The target is a DUF4440 domain-containing protein from Alphaproteobacteria.

Target sequence: MKIKNFFSQIIILLILLSPVKSTTLSEFEITKQLIWNKEIKIYKSRAESGLNYYINNTSQNYIGWPPGLEKPMGYDQLKLNQTKITFPNSEKIQLFFDNIVIEDNTAIIYYHTHRTVLPNGNKVNQRYHICHVWSKNKKNEWKLLGAMGRLVNSS

Starting nanobody, numbered sequentially along the chain: QVQLVESGGGSVQAGGSLRLSCAASGTLSRIQSMGWFRQAPGKEREGVAALITGDGSTYYADSVKGRFTVSLDNAKNTVYLQMNSLKPEDTALYYCAARNPVSINDISPDYVKYWGQGTQVTVSA

Modelled complex:
């Protein structure tokens, strides 16, 4: 009986003396959904405006490494790629959320994709594993900072 | 496990309207796309409309664009299909469907994990 009362008093005292911890589960879920919605919109907007949303939500310090490239590419190459994509287009992609890590102003998201129709309308069977690094800037905006993708065998 | 229950089917004359409802229950946390399919007698099941649950984006078959509207009430976990300007060729058994992935610009039955039992829509000339 006294041990239960002692633990109850300690718990109450520790809560009262410590800063009230923000509901991190709610903050985590809000940030997770925000980042995931930005990823969804990157792919969704390709059909209507190509890479404009992607470019506008990417840091000027961005470096990514798409599969098939010998070296990483930066923000200027991403902007140049906008001149090479045709839109509107009929691209079809499935996005599968896998995981996310959020610490301070950094989020690292992992997901995989299955593209079945290319922008030119051709049917394909392309699967990728994606890792994206997002960073929150001083204006409280989440911007893509880093990326790496792995092509997975389609058959 | 997810359960999908459709309602709102019925008979209407051409030019009329119907609103279908799909109440979803169970473990919904992994469902990121929901939508409507239909199957007329002797035909394959075809996609009608779909939405991405996280941001509300919608996709439609060309045959229903401008006439049908899909929407989601997150509080009730219910997906709706408002069908306006109905035509006899809209006659079919309508199914609610749910998928785990976010489906961009794709209303095919691929990756559908859960199906409802269907609700009949009949449009007379």
């Amino acid at each position: 009986m006294k041990i239960k009362n002692f633990f109850s008093q300690i718990i109450i005292l520790l809560i009262l003396l410590s800063p009230v911890k923000s509901t991190t589960l709610s903050e985590f879920e809000i940030t997770k959904q925000l980042i995931w919605n930005k990823e969804i919109k990157i792919y969704k907007s390709r059909a209507e405006s190509g890479l404009n949303y992607y470019i506008n939500n990417t840091s000027q310090n961005y470096i990514g490494w798409p599969p098939g490239l010998e070296k990483p590419m930066g923000y200027d190459q991403l902007k140049l790629n906008q001149t090479k994509i045709t839109f509107p287009n009929s691209e079809k992609i499935q996005l599968f959320f896998d995981n996310i890590v959020i610490e301070d102003n950094t989020a690292i998201i992992y997901y995989h994709t299955h593209r079945t129709v290319l922008p030119n309308g051709n049917k394909v069977n392309q699967r990728y594993h994606i890792c994206h690094v997002w960073s929150k800037n001083k204006k409280n905006e989440w911007k893509l900072l880093g990326a790496m993708g792995r092509l997975v065998n389609s058959s | 496990q997810v359960q999908l229950v459709e309602s709102g089917g019925g008979s209407v004359q051409a030019g009329g309207s119907l609103r279908l409802s799909c109440a979803a229950s169970g473990t919904l946390s992994r469902i990121q796309s929901m939508g409507w399919f239909r199957q007329a007698p002797g035909k394959e099941r075809e996609g009608v409309a779909a939405l991405i649950t996280g941001d509300g984006s919608t996709y439609y078959a060309d045959s229903v664009k401008g006439r049908f509207t899909v929407s989601l009430d997150n509080a009730k976990n219910t997906v709706y299909l408002q069908m306006n300007s109905l035509k006899p060729e809209d006659t079919a058994l309508y199914y609610c469907a749910a998928r785990n992935p976010v489906s961009i610009n794709d209303i095919s039955p691929d990756y559908v994990k859960y199906w409802g039992q269907g609700t009949q829509v009949t449009v007379s000339a």

All structures and binding effects here are computed predictions, not measurements.

## Design 1: Pro101→Ala

The Pro101→Ala form of the binder is predicted to grip the target about as tightly as the starting design. In CDR3, proline rests against the target's strand residues Gln94 and Phe96, while alanine reaches only Phe96. A small side chain seems sufficient here, but with no gain the working design keeps proline.

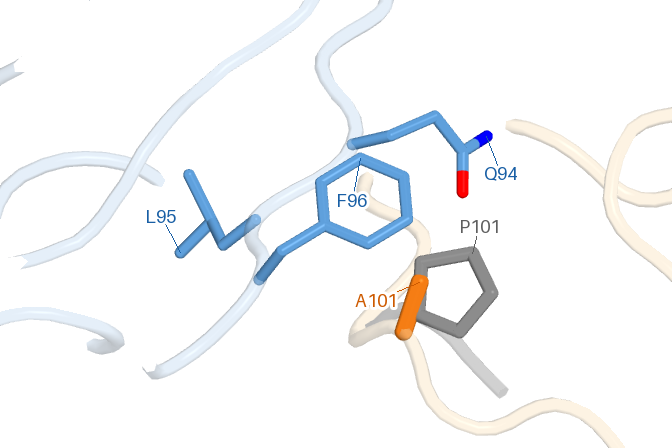
Pro101→Ala beside target Gln94, Leu95 and Phe96, with the old side chain gray, the new one orange and target residues blue. Throughout, dashed lines are the polar contacts of just the one model drawn; the text counts only contacts that most of the models share.

## Design 2: Arg99→Ser

With Arg99→Ser, binding is expected to increase relative to the working design. This CDR3 arginine only grazes target Gln94, and serine makes no lasting contact, so the contacts do not explain the gain. Removing a long, charged side chain may help the loop settle. Ser99 is carried forward.

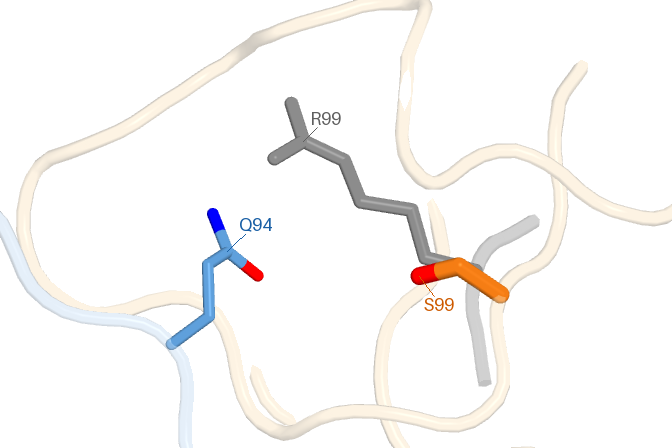
Arg99→Ser near target Gln94.

## Design 3: Tyr111→Thr

For this binder, Tyr111→Thr is predicted to hinder binding severely. The CDR3 tyrosine lies against target Gln94 and Phe96 and hydrogen-bonds to His114. Threonine touches and hydrogen-bonds to Gln94 alone, apparently too short to replace the ring. Elsewhere, binder Asp55, Val102 and Ser103 lose their links to target Lys44, Trp36 and Gln94, respectively. Tyrosine stays.

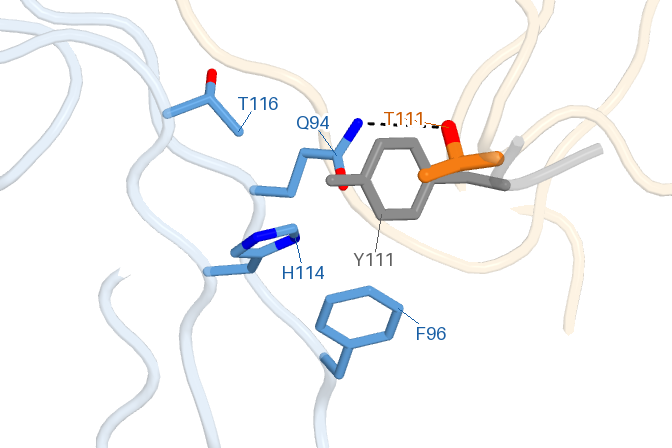
Tyr111→Thr with target Gln94, Phe96, His114 and Thr116.

## Design 4: Gly54→Leu

Modelling Gly54→Leu gives improved binding to the target. Glycine at this CDR2 position has no stable contact, whereas leucine settles against the target's helical residues Gln33, Trp36 and Asn37. The likely benefit is a nonpolar side chain covering more of the helix, including the tryptophan ring. Leu54 joins Ser99 in the working design.

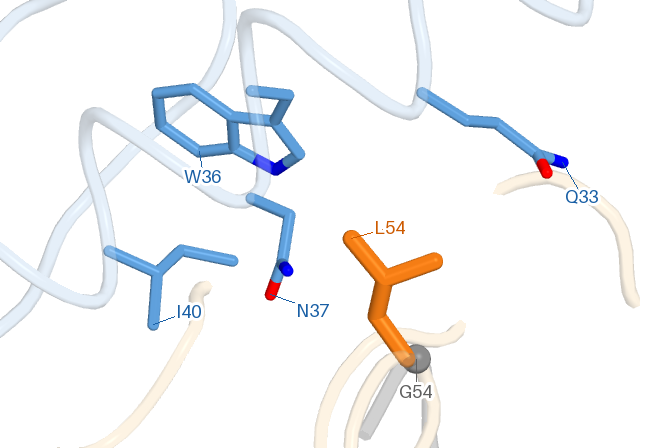
Gly54→Leu with target Gln33, Trp36, Asn37 and Ile40.

## Design 5: Ile104→Val

The predicted verdict on Ile104→Val is roughly neutral. This CDR3 isoleucine sits between the target's helix (Tyr43, Lys44) and strand (Ile93, Leu95), sharing a backbone hydrogen bond with Ile93. Valine, one carbon smaller, gives up only Tyr43, suggesting that contact is dispensable while the rest holds. The working design retains isoleucine.

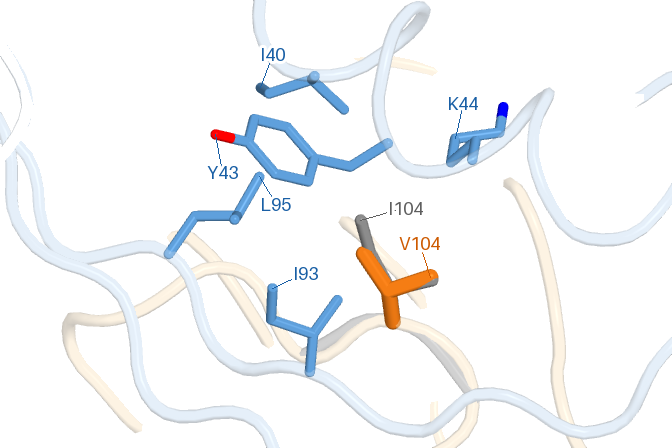
Ile104→Val among target Ile40, Tyr43, Lys44, Ile93 and Leu95.

## Design 6: Val102→Pro and Asp106→Phe

The variant with Val102→Pro and Asp106→Phe is predicted to be a far weaker binder than the working design. It has no reliable bound structure, so only the old CDR3 contacts can be read. Val102 touches target Trp36 and Ile40 and bonds backbone to backbone with Leu95. Asp106 lies against target Lys92 and hydrogen-bonds to Gln94.

Proline lacks a backbone NH, and phenylalanine cannot replace a carboxylate's hydrogen bond, so either mutation could be responsible. Neither is kept.

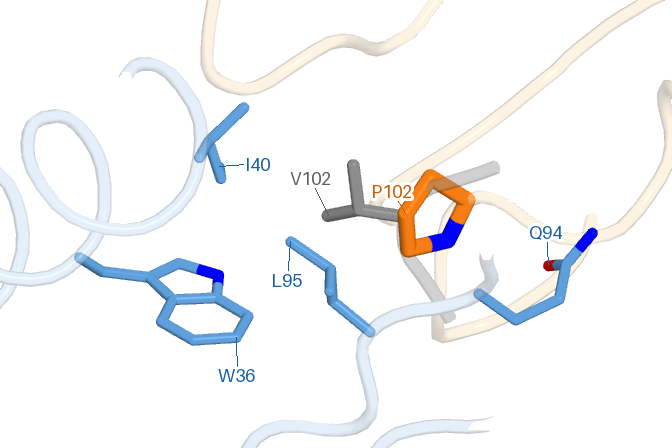
Val102→Pro, with the variant laid onto the earlier design's pose, near target Trp36, Ile40, Gln94 and Leu95.

## Design 7: Pro101→Met

The Pro101→Met form is predicted to hold the target less tightly. Proline in the working design touches only target Phe96, and methionine adds Gln94, while binder Asp106 gains a salt bridge to target Lys92. However, the Asp55–Lys44, Val102–Trp36 and Ser103–Gln94 contacts (binder residue first) disappear. The longer side chain may shift the binder out of place, and proline stays.

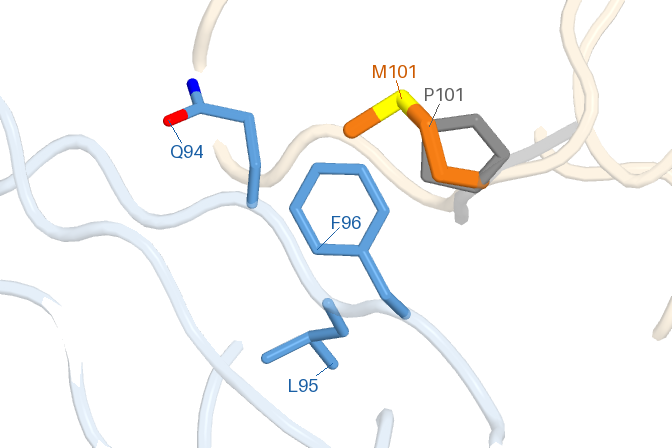
Pro101→Met by target Gln94, Leu95 and Phe96, with the old binder laid onto the new pose.

## Design 8: Gln32→Val and Asp106→Ala

With Gln32→Val and Asp106→Ala together, binding is expected to fall sharply, and the binder cannot be placed with confidence. Gln32 in CDR1 normally touches and hydrogen-bonds to target Trp36, while Asp106 meets target Lys92 and Gln94. Neither new side chain can hydrogen-bond, which may explain the loss, though their effects cannot be separated. Both are dropped.

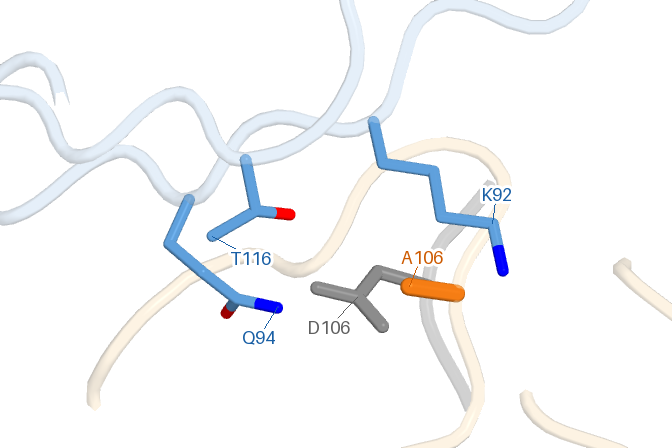
Asp106→Ala, with the variant laid onto the earlier design's pose, near target Lys92, Gln94 and Thr116.

## Design 9: Asn105→Leu

Asn105→Leu is predicted to hinder binding greatly. The CDR3 asparagine hydrogen-bonds to the backbone of Glu91 in a target loop, and the leucine variant yields no trustworthy complex. Leucine is similar in size but has no amide, so polarity probably matters here. Asparagine remains.

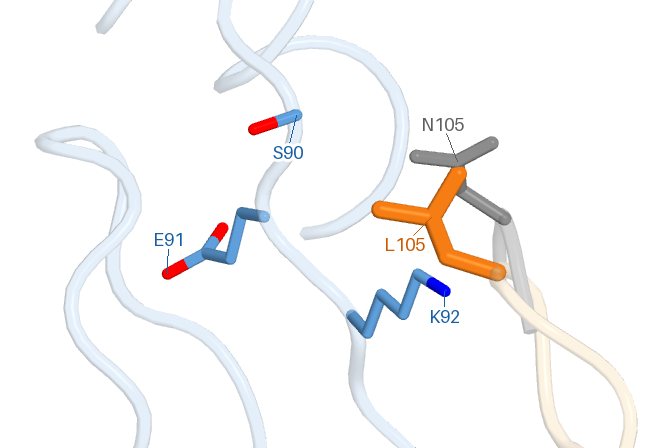
Asn105→Leu, with the variant laid onto the earlier design's pose, near target Ser90, Glu91 and Lys92.

## Design 10: Pro101→Lys

The model gives strongly impaired binding for Pro101→Lys. Lysine touches target Phe96 as proline does, and binder Asn100 now reaches it too. But binder Tyr111 loses Phe96, and binder Gln32 no longer rests against target Trp36. A long, charged side chain seems to disturb its neighbours at this aromatic patch, and it is not adopted.

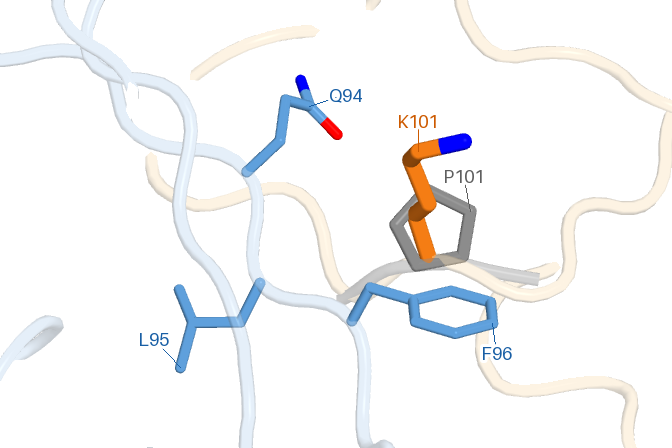
Pro101→Lys beside target Gln94, Leu95 and Phe96.

## Design 11: Pro101→Phe

For Pro101→Phe, the computed verdict is a large loss. The ring contacts both Gln94 and Phe96 on the target, yet the next binder residues give way: Val102 loses target Trp36, Ser103 its hydrogen bond to Gln94, and Ile104 its contact with Leu95. Alanine is tolerated here while methionine, lysine and phenylalanine are not, pointing to a size limit. Proline stays.

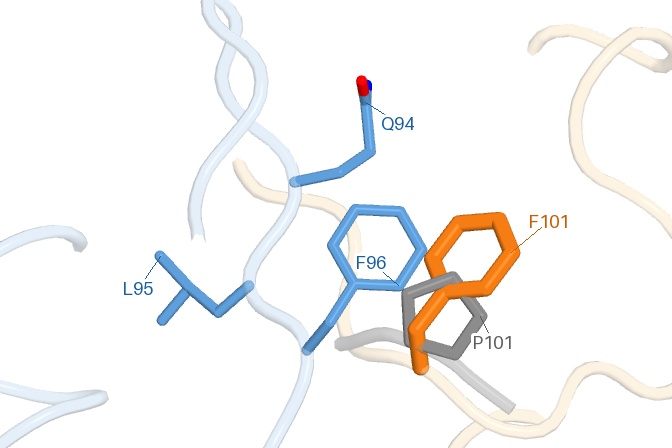
Pro101→Phe beside target Gln94, Leu95 and Phe96.

## Design 12: Pro101→Phe and Val102→Tyr

The variant combining Pro101→Phe and Val102→Tyr is expected to bind far more weakly than the working design, and its position on the target is uncertain. Two large rings replace the compact residues that meet target Phe96, Trp36 and Ile40, plausibly crowding the site. Phe101 is already damaging alone, so tyrosine's share is unknown. Neither is carried forward.

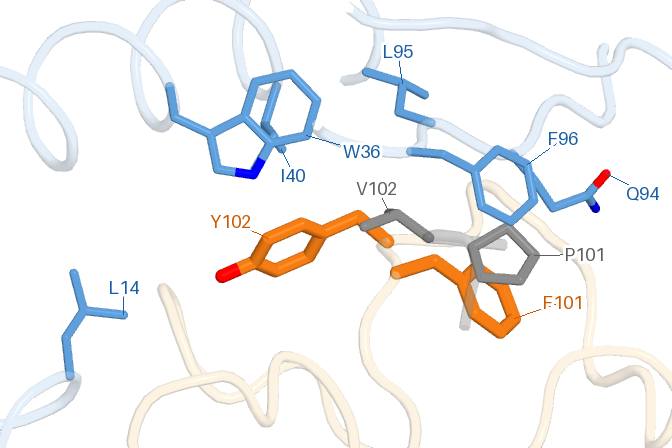
Pro101→Phe and Val102→Tyr with target Trp36, Ile40, Gln94, Leu95 and Phe96.

## Design 13: Ser57→Asn

The Ser57→Asn form is predicted to grip the target much less tightly. In CDR2, serine both touches and hydrogen-bonds to target Lys44, whereas asparagine keeps only the touch. The larger amide may fit poorly beside the lysine, although one lost bond hardly explains so large a drop. Serine is retained.

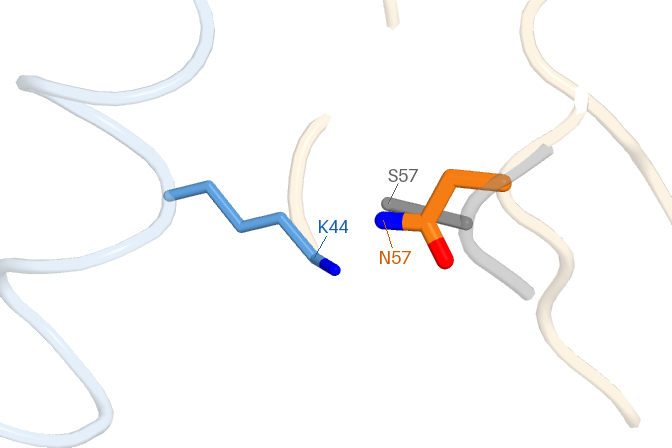
Ser57→Asn beside target Lys44.

## Design 14: Ser29→Gly and Asp55→Asn

With Ser29→Gly and Asp55→Asn, binding is expected to rise above that of the working design. Position 29 in CDR1 has no lasting target contact before or after. In CDR2, Asp55's salt bridge with target Lys44 gives way to a hydrogen bond from Asn55 to target Asn37.

Target Lys44 also loses its bond to binder Ser57 but gains bonds to binder Asn105 and the backbone of binder Thr58. Asn105 trades its bond to target Glu91 for a backbone hydrogen bond with Lys92. This rearranged network may account for the gain, but neither mutation can be credited alone. Both enter the working design.

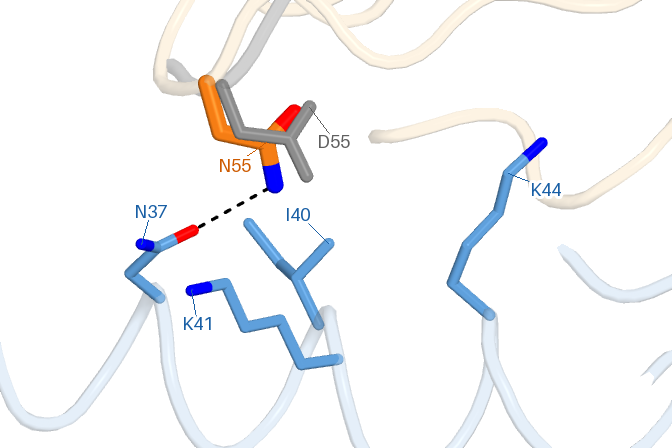
Asp55→Asn with target Asn37, Ile40, Lys41 and Lys44.

## Design 15: Ile52→Ser and Ser103→Thr

Together, Ile52→Ser and Ser103→Thr are predicted to hinder binding heavily. In CDR2, serine loses isoleucine's hydrophobic contact with target Ile40. In CDR3, threonine touches target Gln94 without the hydrogen bond that serine makes. Binder Pro101 gains contact with Gln94, but Val102 loses target Trp36 and Asn105 loses its bonds to target Lys44 and Lys92. Either mutation could start these shifts, and both are set aside.

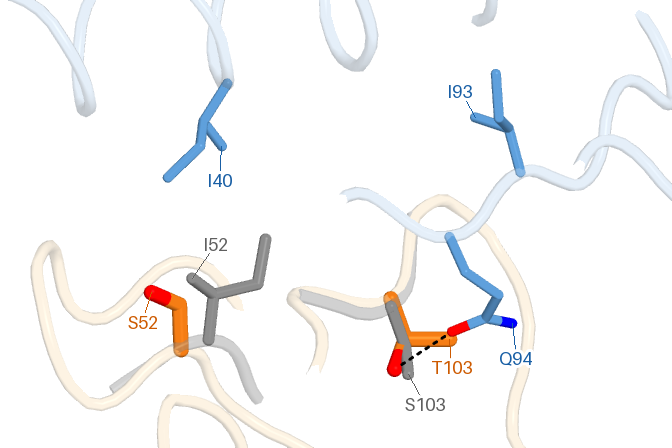
Ile52→Ser and Ser103→Thr with target Ile40, Ile93 and Gln94.

## Design 16: Gln32→Leu

Modelling Gln32→Leu gives greatly impaired binding. Glutamine hydrogen-bonds to target Trp36, while leucine merely brushes Trp36 and Phe97. Binder Asn105 also loses its backbone bond with target Lys92. Despite the aromatic surroundings, this position seems to need a polar partner for the tryptophan, consistent with the earlier variant containing Val32. Glutamine stays.

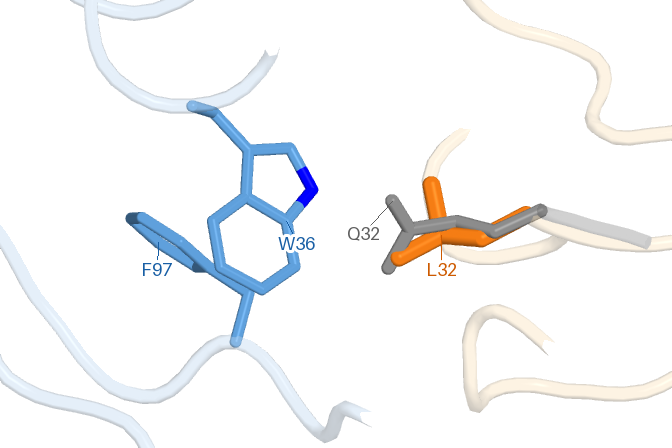
Gln32→Leu beside target Trp36 and Phe97.

## The final design

The best design overall is design 14, carrying Ser29→Gly, Gly54→Leu, Asp55→Asn and Arg99→Ser. It is predicted to bind far better than the starting nanobody, through a confidently modelled interface.

Final sequence: QVQLVESGGGSVQAGGSLRLSCAASGTLGRIQSMGWFRQAPGKEREGVAALITLNGSTYYADSVKGRFTVSLDNAKNTVYLQMNSLKPEDTALYYCAASNPVSINDISPDYVKYWGQGTQVTVSA

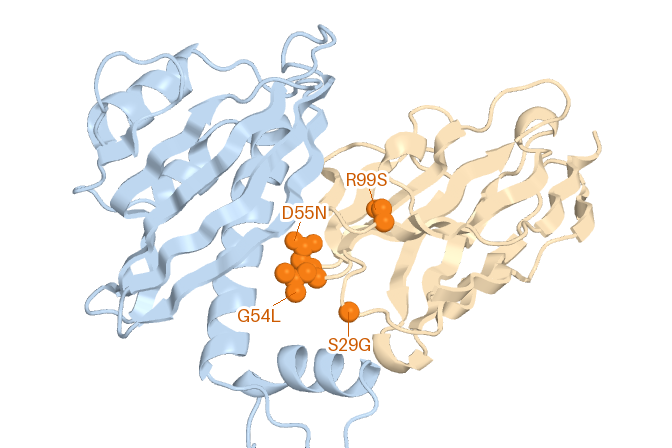
The whole final complex, with the target pale blue, the binder pale orange and side chains that differ from the start as orange spheres.

## What this target wants

The predictions favor a CDR3 that pairs with the target's strand, through backbone bonds from Val102 to target Leu95 and from Ile104 to target Ile93. These branched, nonpolar side chains also reach the target's helix, and valine serves about equally at 104. Binder position 101 suits proline or alanine, and Tyr111 supplies a ring for target Phe96 and a hydrogen bond to His114.

Along the target's helix, the predictions favor nonpolar cover from binder Leu54 over Trp36, alongside Ile52 against Ile40. Polar binder residues complete the interface: Gln32 meets target Trp36, Asn55 meets Asn37, Asn105 and the Thr58 backbone meet Lys44, Tyr59 meets Lys92, and Ser103 and Asp106 meet Gln94. Small serines are preferred at binder positions 57 and 99, and a salt bridge to target Lys44 appears unnecessary.

The predictions disfavor bulk at binder position 101, threonine at 111, asparagine at 57 and leucine at 32 or 105. The changes at 52, 102, 103 and 106 fare poorly but appear only in pairs, so their individual requirements are less certain. Added contact appears useful only when the surrounding interface stays intact.